# Reading the interface between a minibinder and an archease domain

The target is an archease domain-containing protein from Candidatus Cloacimonadota: MNYKIIDHTADLAVEFYGKTIAELFENSAVSLSEIIYEKKMSVSEDKNFKLNFTSDNIEVNYIDFLREILYNINQNFYYFYKCKATLLSETSLSIKCWYSKFKKDDINNEIKAVTYHECEIKSKVIYGHKMYYAKVTFDI

The starting design is a 71-residue minibinder: MSDEELYERLAREFGPGFYRYFSLEEFRELREEGYYLARVRLSPSGNRYVLEFVKETPDGPEYQRFFIPRR

Folding the sequences together gives this model.
């Protein structure tokens, strides 16, 4: 399970999961694409870019990453189907993102922005395994 | 202009934190790999500068983006 929709009323609240911090970033971009398009799109392109975050705060880097992903979905109608994150330090990371380009009409669940929110990356045990997670609220 | 001169202009433009988050050595490595700085923009939140580097390859352009705190 890579994400769970917590609330979808006036706002959207989503909890994202990963077995590692790197996987939390990876899964969040893919999950956000699936949430916005409301399905798993068929992809065949090999377009990609790399995003590099070097600030001292992993939570700030995570939220800025989600904002950049959302920006690319809303502006370019990208669908992110795969990401590979590499931690360069305790807080810095590089994330390679693969995407396909679709159309505005393919978007079924518009998300305007990540709302202002103190985000904390936490861990817990799920079915006997350590799992990292973050709850993020979006403006719809 | 030399890579060092361009780097110092970026550092001057972006403020004292720039050196902490993006080194001359990192800039040189990108340049040696064939990347050039194509664009500078603000992040969606406005809290970061985004340095957009591009490398031309036979399979198309390759992009790297660096998110630098503004202060």
């Amino acid at each position: 399970m890579n994400y769970k929709i917590i609330d979808h009323t006036a706002d959207l609240a989503v909890e994202f999961y990963g077995k590692t911090i790197a996987e939390l970033f990876e899964n969040s971009a893919v999950s956000l694409s699936e949430i916005i398009y409301e399905k798993k799109m068929s992809v065949s392109e090999d377009k990609n870019f790399k995003l590099n975050f070097t600030s001292d705060n992993i939570e700030v880097n995570y939220i800025d990453f989600l904002r950049e992903i959302l920006y690319n979905i809303n502006q370019n109608f990208y669908y992110f189907y795969k990401c590979k994150a590499t931690l360069l330090s305790e807080t810095s990371l590089s994330i390679k993102c693969w995407y396909s380009k679709f159309k505005k009409d393919d978007i079924n669940n518009e998300i305007k922005a990540v709302t202002y929110h103190e985000c904390e990356i936490k861990s817990k045990v799920i079915y006997g395994h350590k799992m990292y997670y973050a709850k993020v609220t979006f403006d719809i | 202009m030399s890579d060092e001169e361009l780097y110092e202009r970026l550092a001057r433009e972006f403020g004292p934190g720039f050196y902490r988050y993006f080194s001359l050595e990192e800039f040189r490595e990108l340049r040696e790999e064939g990347y050039y700085l194509a664009r500078v923009r603000l992040s969606p939140s406005g809290n970061r500068y985004v340095l957009e580097f591009v490398k031309e390859t036979p399979d198309g352009p390759e992009y790297q983006r660096f998110f630098i705190p503004r202060r």

The site combines a target strand and loop, running from F49 to D56, with a helical face bearing V60, N61, D64, R67, E68 and Y71. The binder's third strand pairs with the target strand through backbone hydrogen bonds. Binder R41, P44, S45 and R48 meet the helix, while binder R20 and Y21 meet the loop.

Nothing here rests on binding measurements; every structure and effect is a prediction. Each variant is compared with the baseline, the best design so far, initially the starting sequence.

## 1. Y21R and F66I

Given Y21R and F66I, the variant is expected to bind far less well than the baseline. Binder Y21, on the second helix, lies against target T54, S55 and D56, and binder F66, on the third strand, rests on target N52. The variant has no reliable docked structure. Losing two aromatic surfaces may be responsible, but their effects cannot be separated.

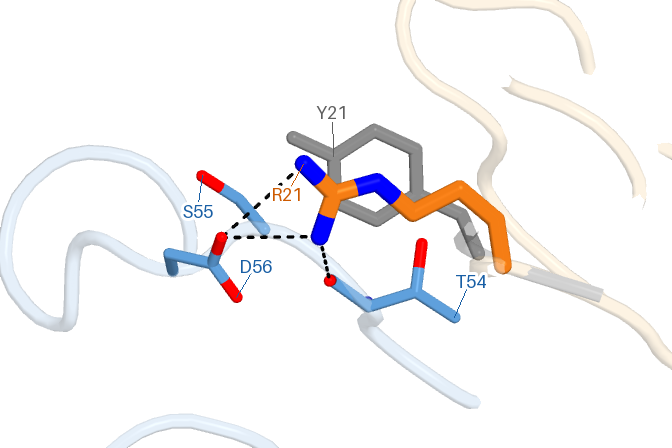
Y21R beside target T54, S55 and D56, with the old side chain gray, the new one orange and target residues blue. These views use one predicted model apiece and draw its polar contacts as dashes; some don't hold up in repeat predictions, and the text doesn't count them.

## 2. R48F

Assuming the binder acquires R48F, the complex is predicted to be much less stable. From the second strand, binder R48 hydrogen-bonds to target S55 and N61 and forms a salt bridge with target D64. Phenylalanine can do neither, and the variant cannot be placed with confidence. In these surroundings, the ring apparently fails to repay the lost polar bonds.

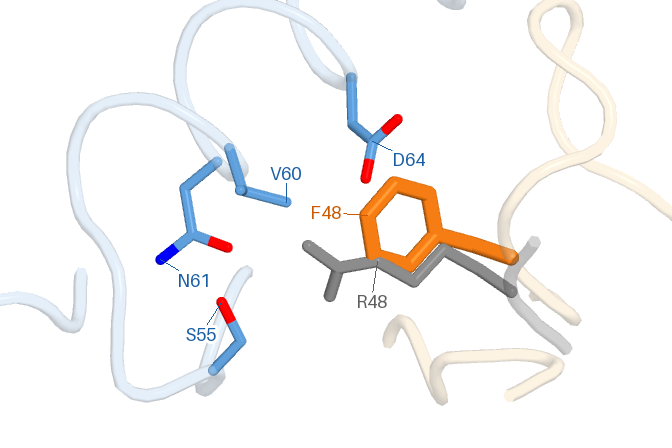
R48F, laid onto the earlier design's pose, near target S55, V60, N61 and D64.

## 3. Q64D and R65A

Q64D with R65A is predicted to reduce affinity sharply relative to the baseline. Both sit on the pairing strand, where binder Q64 touches target K50 and hydrogen-bonds to N52, and binder R65 lies against target F49 and L51. No dependable complex emerges. The shorter aspartate might miss glutamine's contacts, but this pair cannot establish which substitution matters.

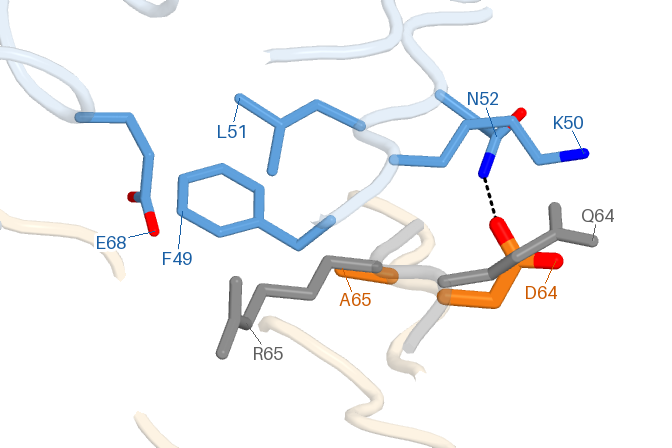
R65A and Q64D with target F49, K50, L51, N52 and E68.

## 4. R41H and R48F

The combination of R41H and R48F substantially underperforms the baseline in predicted binding. It removes the arginines that form salt bridges with the target helix, binder R41 with E68 and binder R48 with D64, and leaves the binding mode uncertain. Since R48F alone is already costly in this design, we learn little about the histidine.

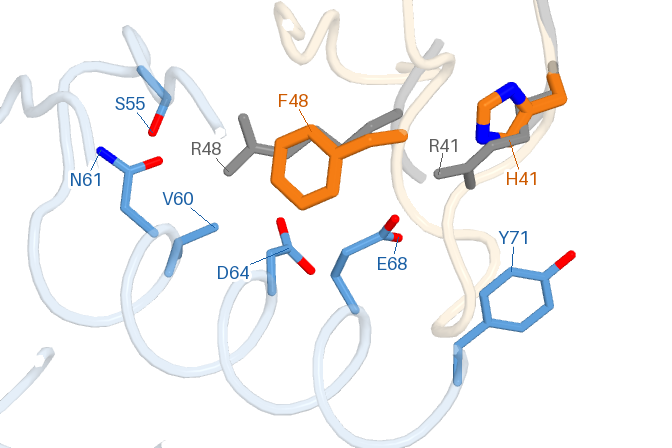
R48F and R41H, laid onto the earlier design's pose, near target S55, V60, N61, D64, E68 and Y71.

## 5. F67E

If you make F67E, predicted binding drops steeply. Binder F67 reaches from the third strand to target L51, F53 and E68. No convincing pose is found with glutamate, which would put a negative charge against two hydrophobic residues and beside another acid. That mismatch is a likely cause.

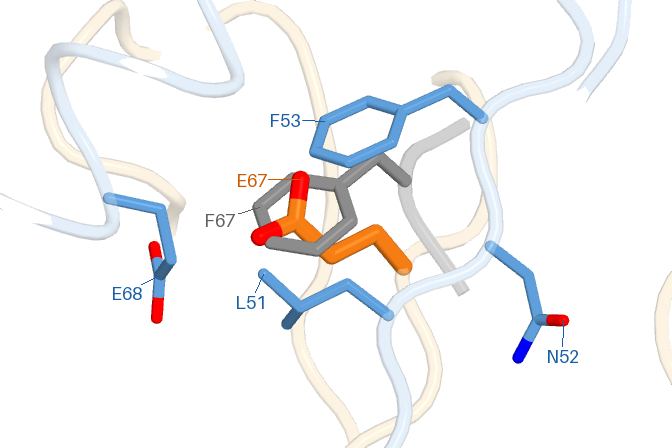
F67E among target L51, N52, F53 and E68.

## 6. S45D and R48M

With S45D and R48M, the variant is expected to fall far short of the baseline. In the binder loop, D45 keeps serine's contact with target R67 and adds a salt bridge to it, but also sits close to the negative target D64. Binder M48 still touches that aspartate, without arginine's salt bridge or hydrogen bonds. Repulsion and lost bonds plausibly outweigh the new ion pair.

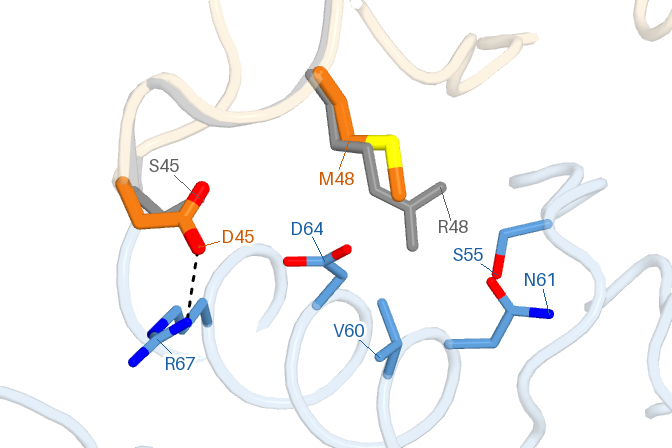
R48M and S45D with target S55, V60, N61, D64 and R67.

## 7. Y21F and F67I

Once the binder carries Y21F and F67I, the modelled complex is less stable. Binder F21 keeps its contacts with target T54 and S55 but loses D56. Binder I67 stays against target L51 and F53 and touches D64 instead of E68.

Elsewhere, binder R65 gains bonds to target E68 and N72, binder R41 reaches target Y71, and binder P44 leaves target R67. Retaining hydrophobic character may explain why the decline is more moderate than with F67E, though either substitution could cause it.

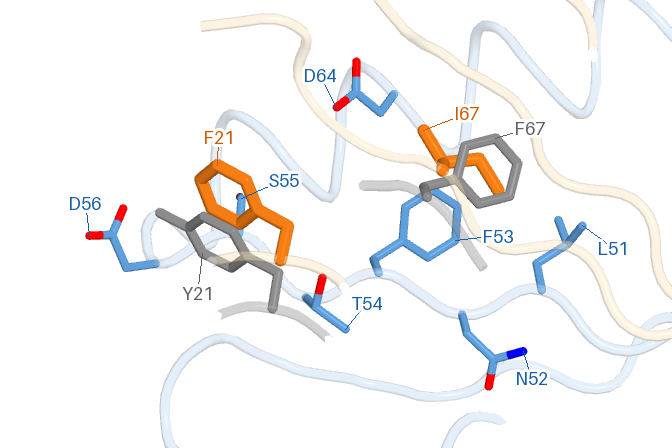
F67I and Y21F with target L51, N52, F53, T54, S55, D56 and D64.

## 8. Q64G and R65Q

Compared with the baseline, Q64G plus R65Q is predicted to weaken affinity greatly. The binder loses the side chain that meets target K50 and N52, and its neighbor over target F49 and L51 becomes shorter. The docking is unresolved. Glycine's flexibility could loosen the pairing strand, although its effect is not isolated.

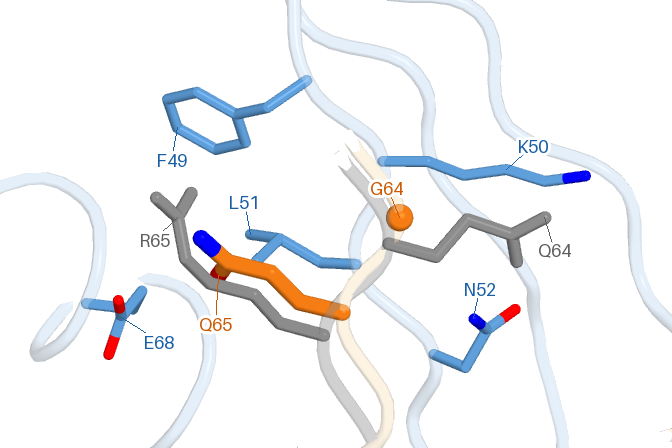
R65Q and Q64G with target F49, K50, L51, N52 and E68.

## 9. Y21L and R48H

Y21L together with R48H ranks far below the baseline in computed binding. Leucine removes the binder's ring from the target's T54–D56 loop, while histidine, shorter than arginine and usually neutral, is unlikely to keep the salt bridge to target D64. Without a trustworthy structure, either or both could be responsible.

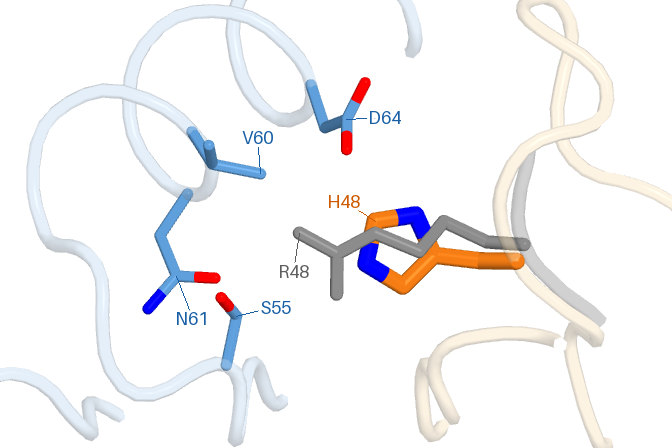
R48H near target S55, V60, N61 and D64.

## 10. Y63R and F66W

Make Y63R and F66W, and predicted binding goes up. Binder R63 preserves tyrosine's contact with target F49 and the backbone pairing with K50. The larger ring of binder W66 covers target T54 as well as N52. Between them, binder R65 gains a salt bridge to target E68 and a hydrogen bond to N72.

Broader coverage of the target strand may help, but neither substitution can take sole credit. Both enter the baseline.

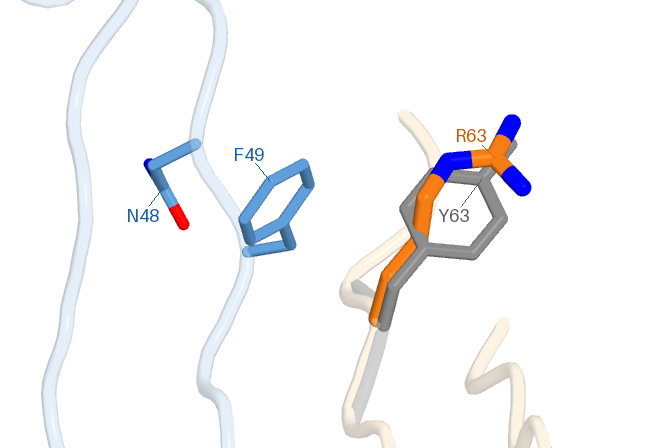
Y63R beside target N48 and F49.

## 11. W66R

Given W66R, the variant is expected to bind much more weakly than the new baseline. Binder W66 lies across target N52 and T54, and with arginine no clear binding mode is found. A broad ring probably covers these small polar residues better than a flexible charged chain, which may also be repelled by nearby target K50.

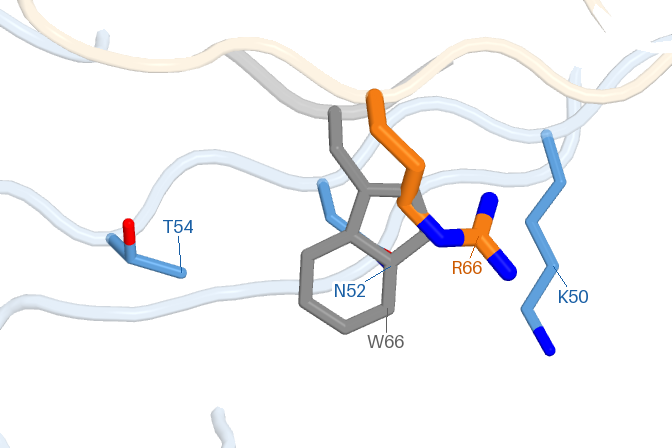
W66R with target K50, N52 and T54.

## 12. F67S

Assuming the binder takes on F67S, the complex is predicted to lose much of its stability. Serine is too small to replace the ring against target L51 and F53, and the variant's placement is unreliable. Since serine carries no charge, this result and F67E together suggest that the hydrophobic bulk of binder F67 matters in itself.

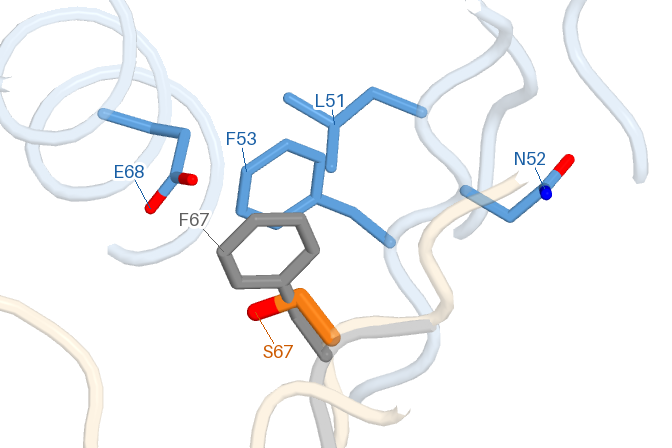
F67S among target L51, N52, F53 and E68.

## 13. R65V

R65V is predicted to lower affinity relative to the baseline. Binder V65 keeps the backbone bonds to target K50 and N52 and the contact with L51, but loses F49 and arginine's bonds to E68 and N72. Binder F67 gains a backbone hydrogen bond to target T54. Valine's branched shape may fit awkwardly here, although the contacts alone do not settle the cause.

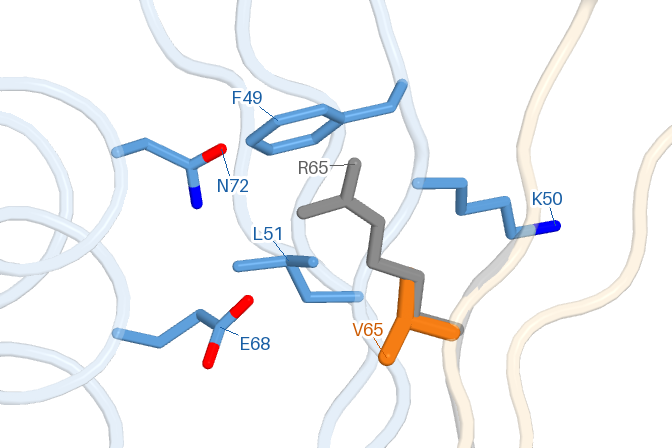
R65V with target F49, K50, L51, E68 and N72.

## 14. R48I and P69N

The R48I and P69N pair trails the baseline by a wide margin in predicted binding. Isoleucine cannot reproduce binder R48's bonds to target N61 and D64, and asparagine replaces the rigid binder proline that rests on target S55. No well-defined complex is obtained, so the loss cannot be assigned to either position.

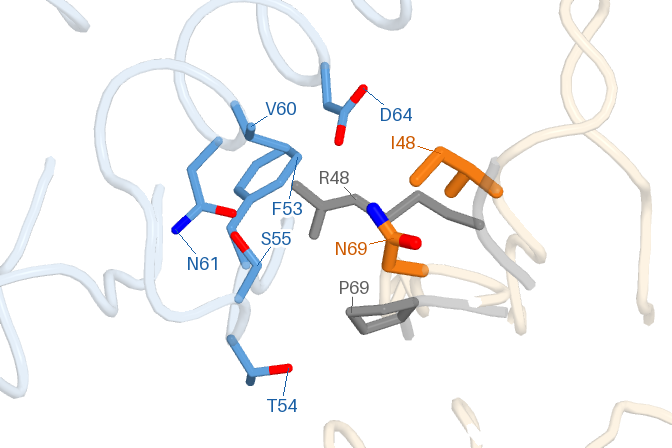
R48I and P69N with target F53, T54, S55, V60, N61 and D64.

## 15. R48Y

If you introduce R48Y, computed binding falls a long way. Binder Y48 touches target V60 and D64 and still hydrogen-bonds to N61, but the salt bridge to D64 is gone. Binder F67 adds a backbone bond to target T54. These contacts look reasonable and do not fully explain so large a loss; the ring and its hydroxyl may fit poorly in this setting.

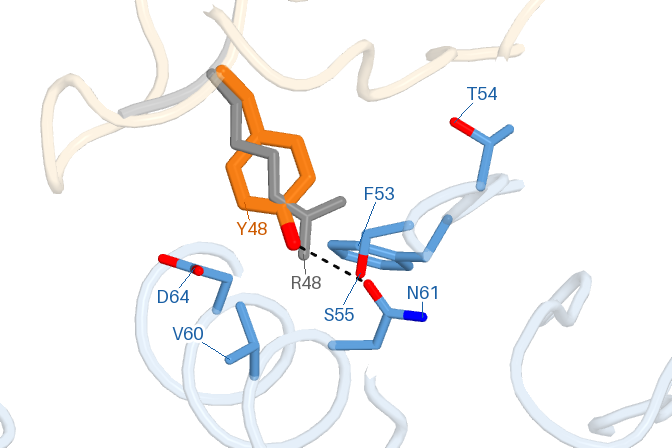
R48Y with target F53, T54, S55, V60, N61 and D64.

## 16. R65A

With R65A alone, the variant is expected to surpass the baseline. Binder A65 retains the backbone bonds to target K50 and N52 while giving up the side-chain contacts with F49, L51, E68 and N72. Lost contacts do not explain a gain; perhaps a small side chain lets the strands settle together more easily than arginine or valine does.

R65A joins the baseline. The result also points toward Q64D as the problem in variant 3, though the surrounding sequence has since changed.

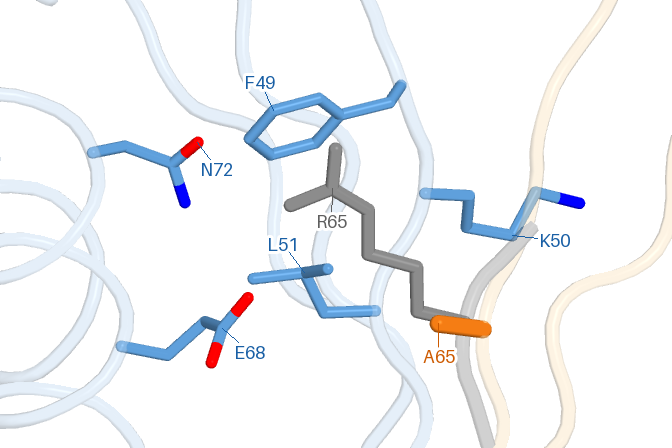
R65A with target F49, K50, L51, E68 and N72.

## 17. S45G and R48F

Assuming the binder gains S45G and R48F, the predicted complex is more stable. Binder F48 trades arginine's polar bonds for packing against target F53, S55, V60 and D64. Binder G45 only grazes target D64 and R67, losing serine's hydrogen bond to D64, but binder N47 now supplies one. Binder Y21 loses its backbone bond to target T54.

Recall that R48F is strongly unfavorable in the starting design. Glycine may let the loop adjust so that the ring fits, but the substitutions at binder positions 63, 65 and 66 could also contribute. Both new substitutions are kept.

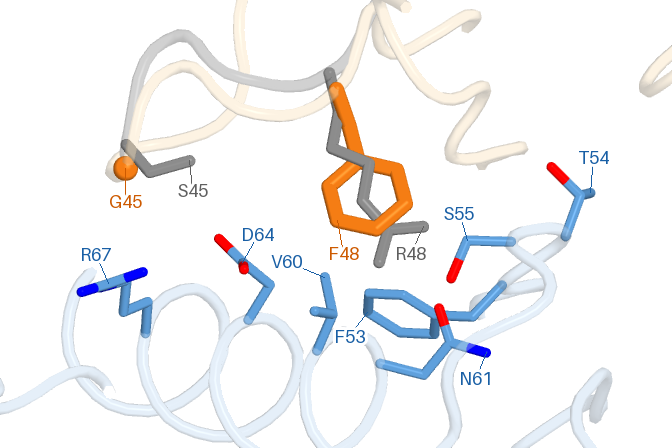
R48F and S45G with target F53, T54, S55, V60, N61, D64 and R67.

## The final design

Variant 17 is the best overall, combining S45G, R48F, Y63R, R65A and F66W. It is predicted to bind far better than the starting design, with a confidently modelled interface.

Its sequence is: MSDEELYERLAREFGPGFYRYFSLEEFRELREEGYYLARVRLSPGGNFYVLEFVKETPDGPERQAWFIPRR

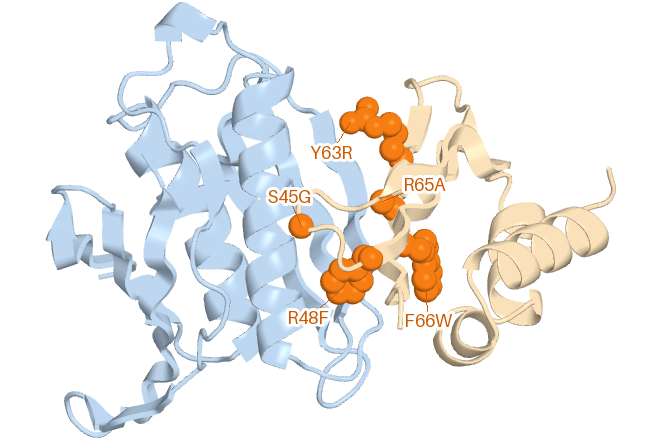
The final complex, with the target pale blue, the binder pale orange and side chains that differ from the start as orange spheres.

## What this target wants from a binder

The predictions favor a binder strand paired with the backbone of target K50, N52 and T54. Along it, they favor phenylalanine at binder position 67 against target L51 and F53, and a broad ring at 66 over target N52 and T54. Alanine is preferred to arginine or valine at 65. Arginine is accommodated at 63, where it ends up hydrogen-bonding to target Y99. Glutamine at 64 is worth keeping, although it is never replaced alone.

At binder position 48, the preference depends on context. Arginine suits the earlier designs, whereas phenylalanine against target F53 and V60 is favored in the final one, alongside G45 and with binder N47 bonding to target D64. Around this core, the best model retains binder R20 and Y21 at target D56, binder R41 at target E68, binder P44 against target R67 and Y71, and binder P69 against target T54 and S55, though none is tested individually.

The predictions argue against small polar or acidic residues at binder position 67, arginine at 66, tyrosine at 48 in the setting tried and, more tentatively, an acid near target D64. They favor a good fit among neighboring side chains over simply adding salt bridges.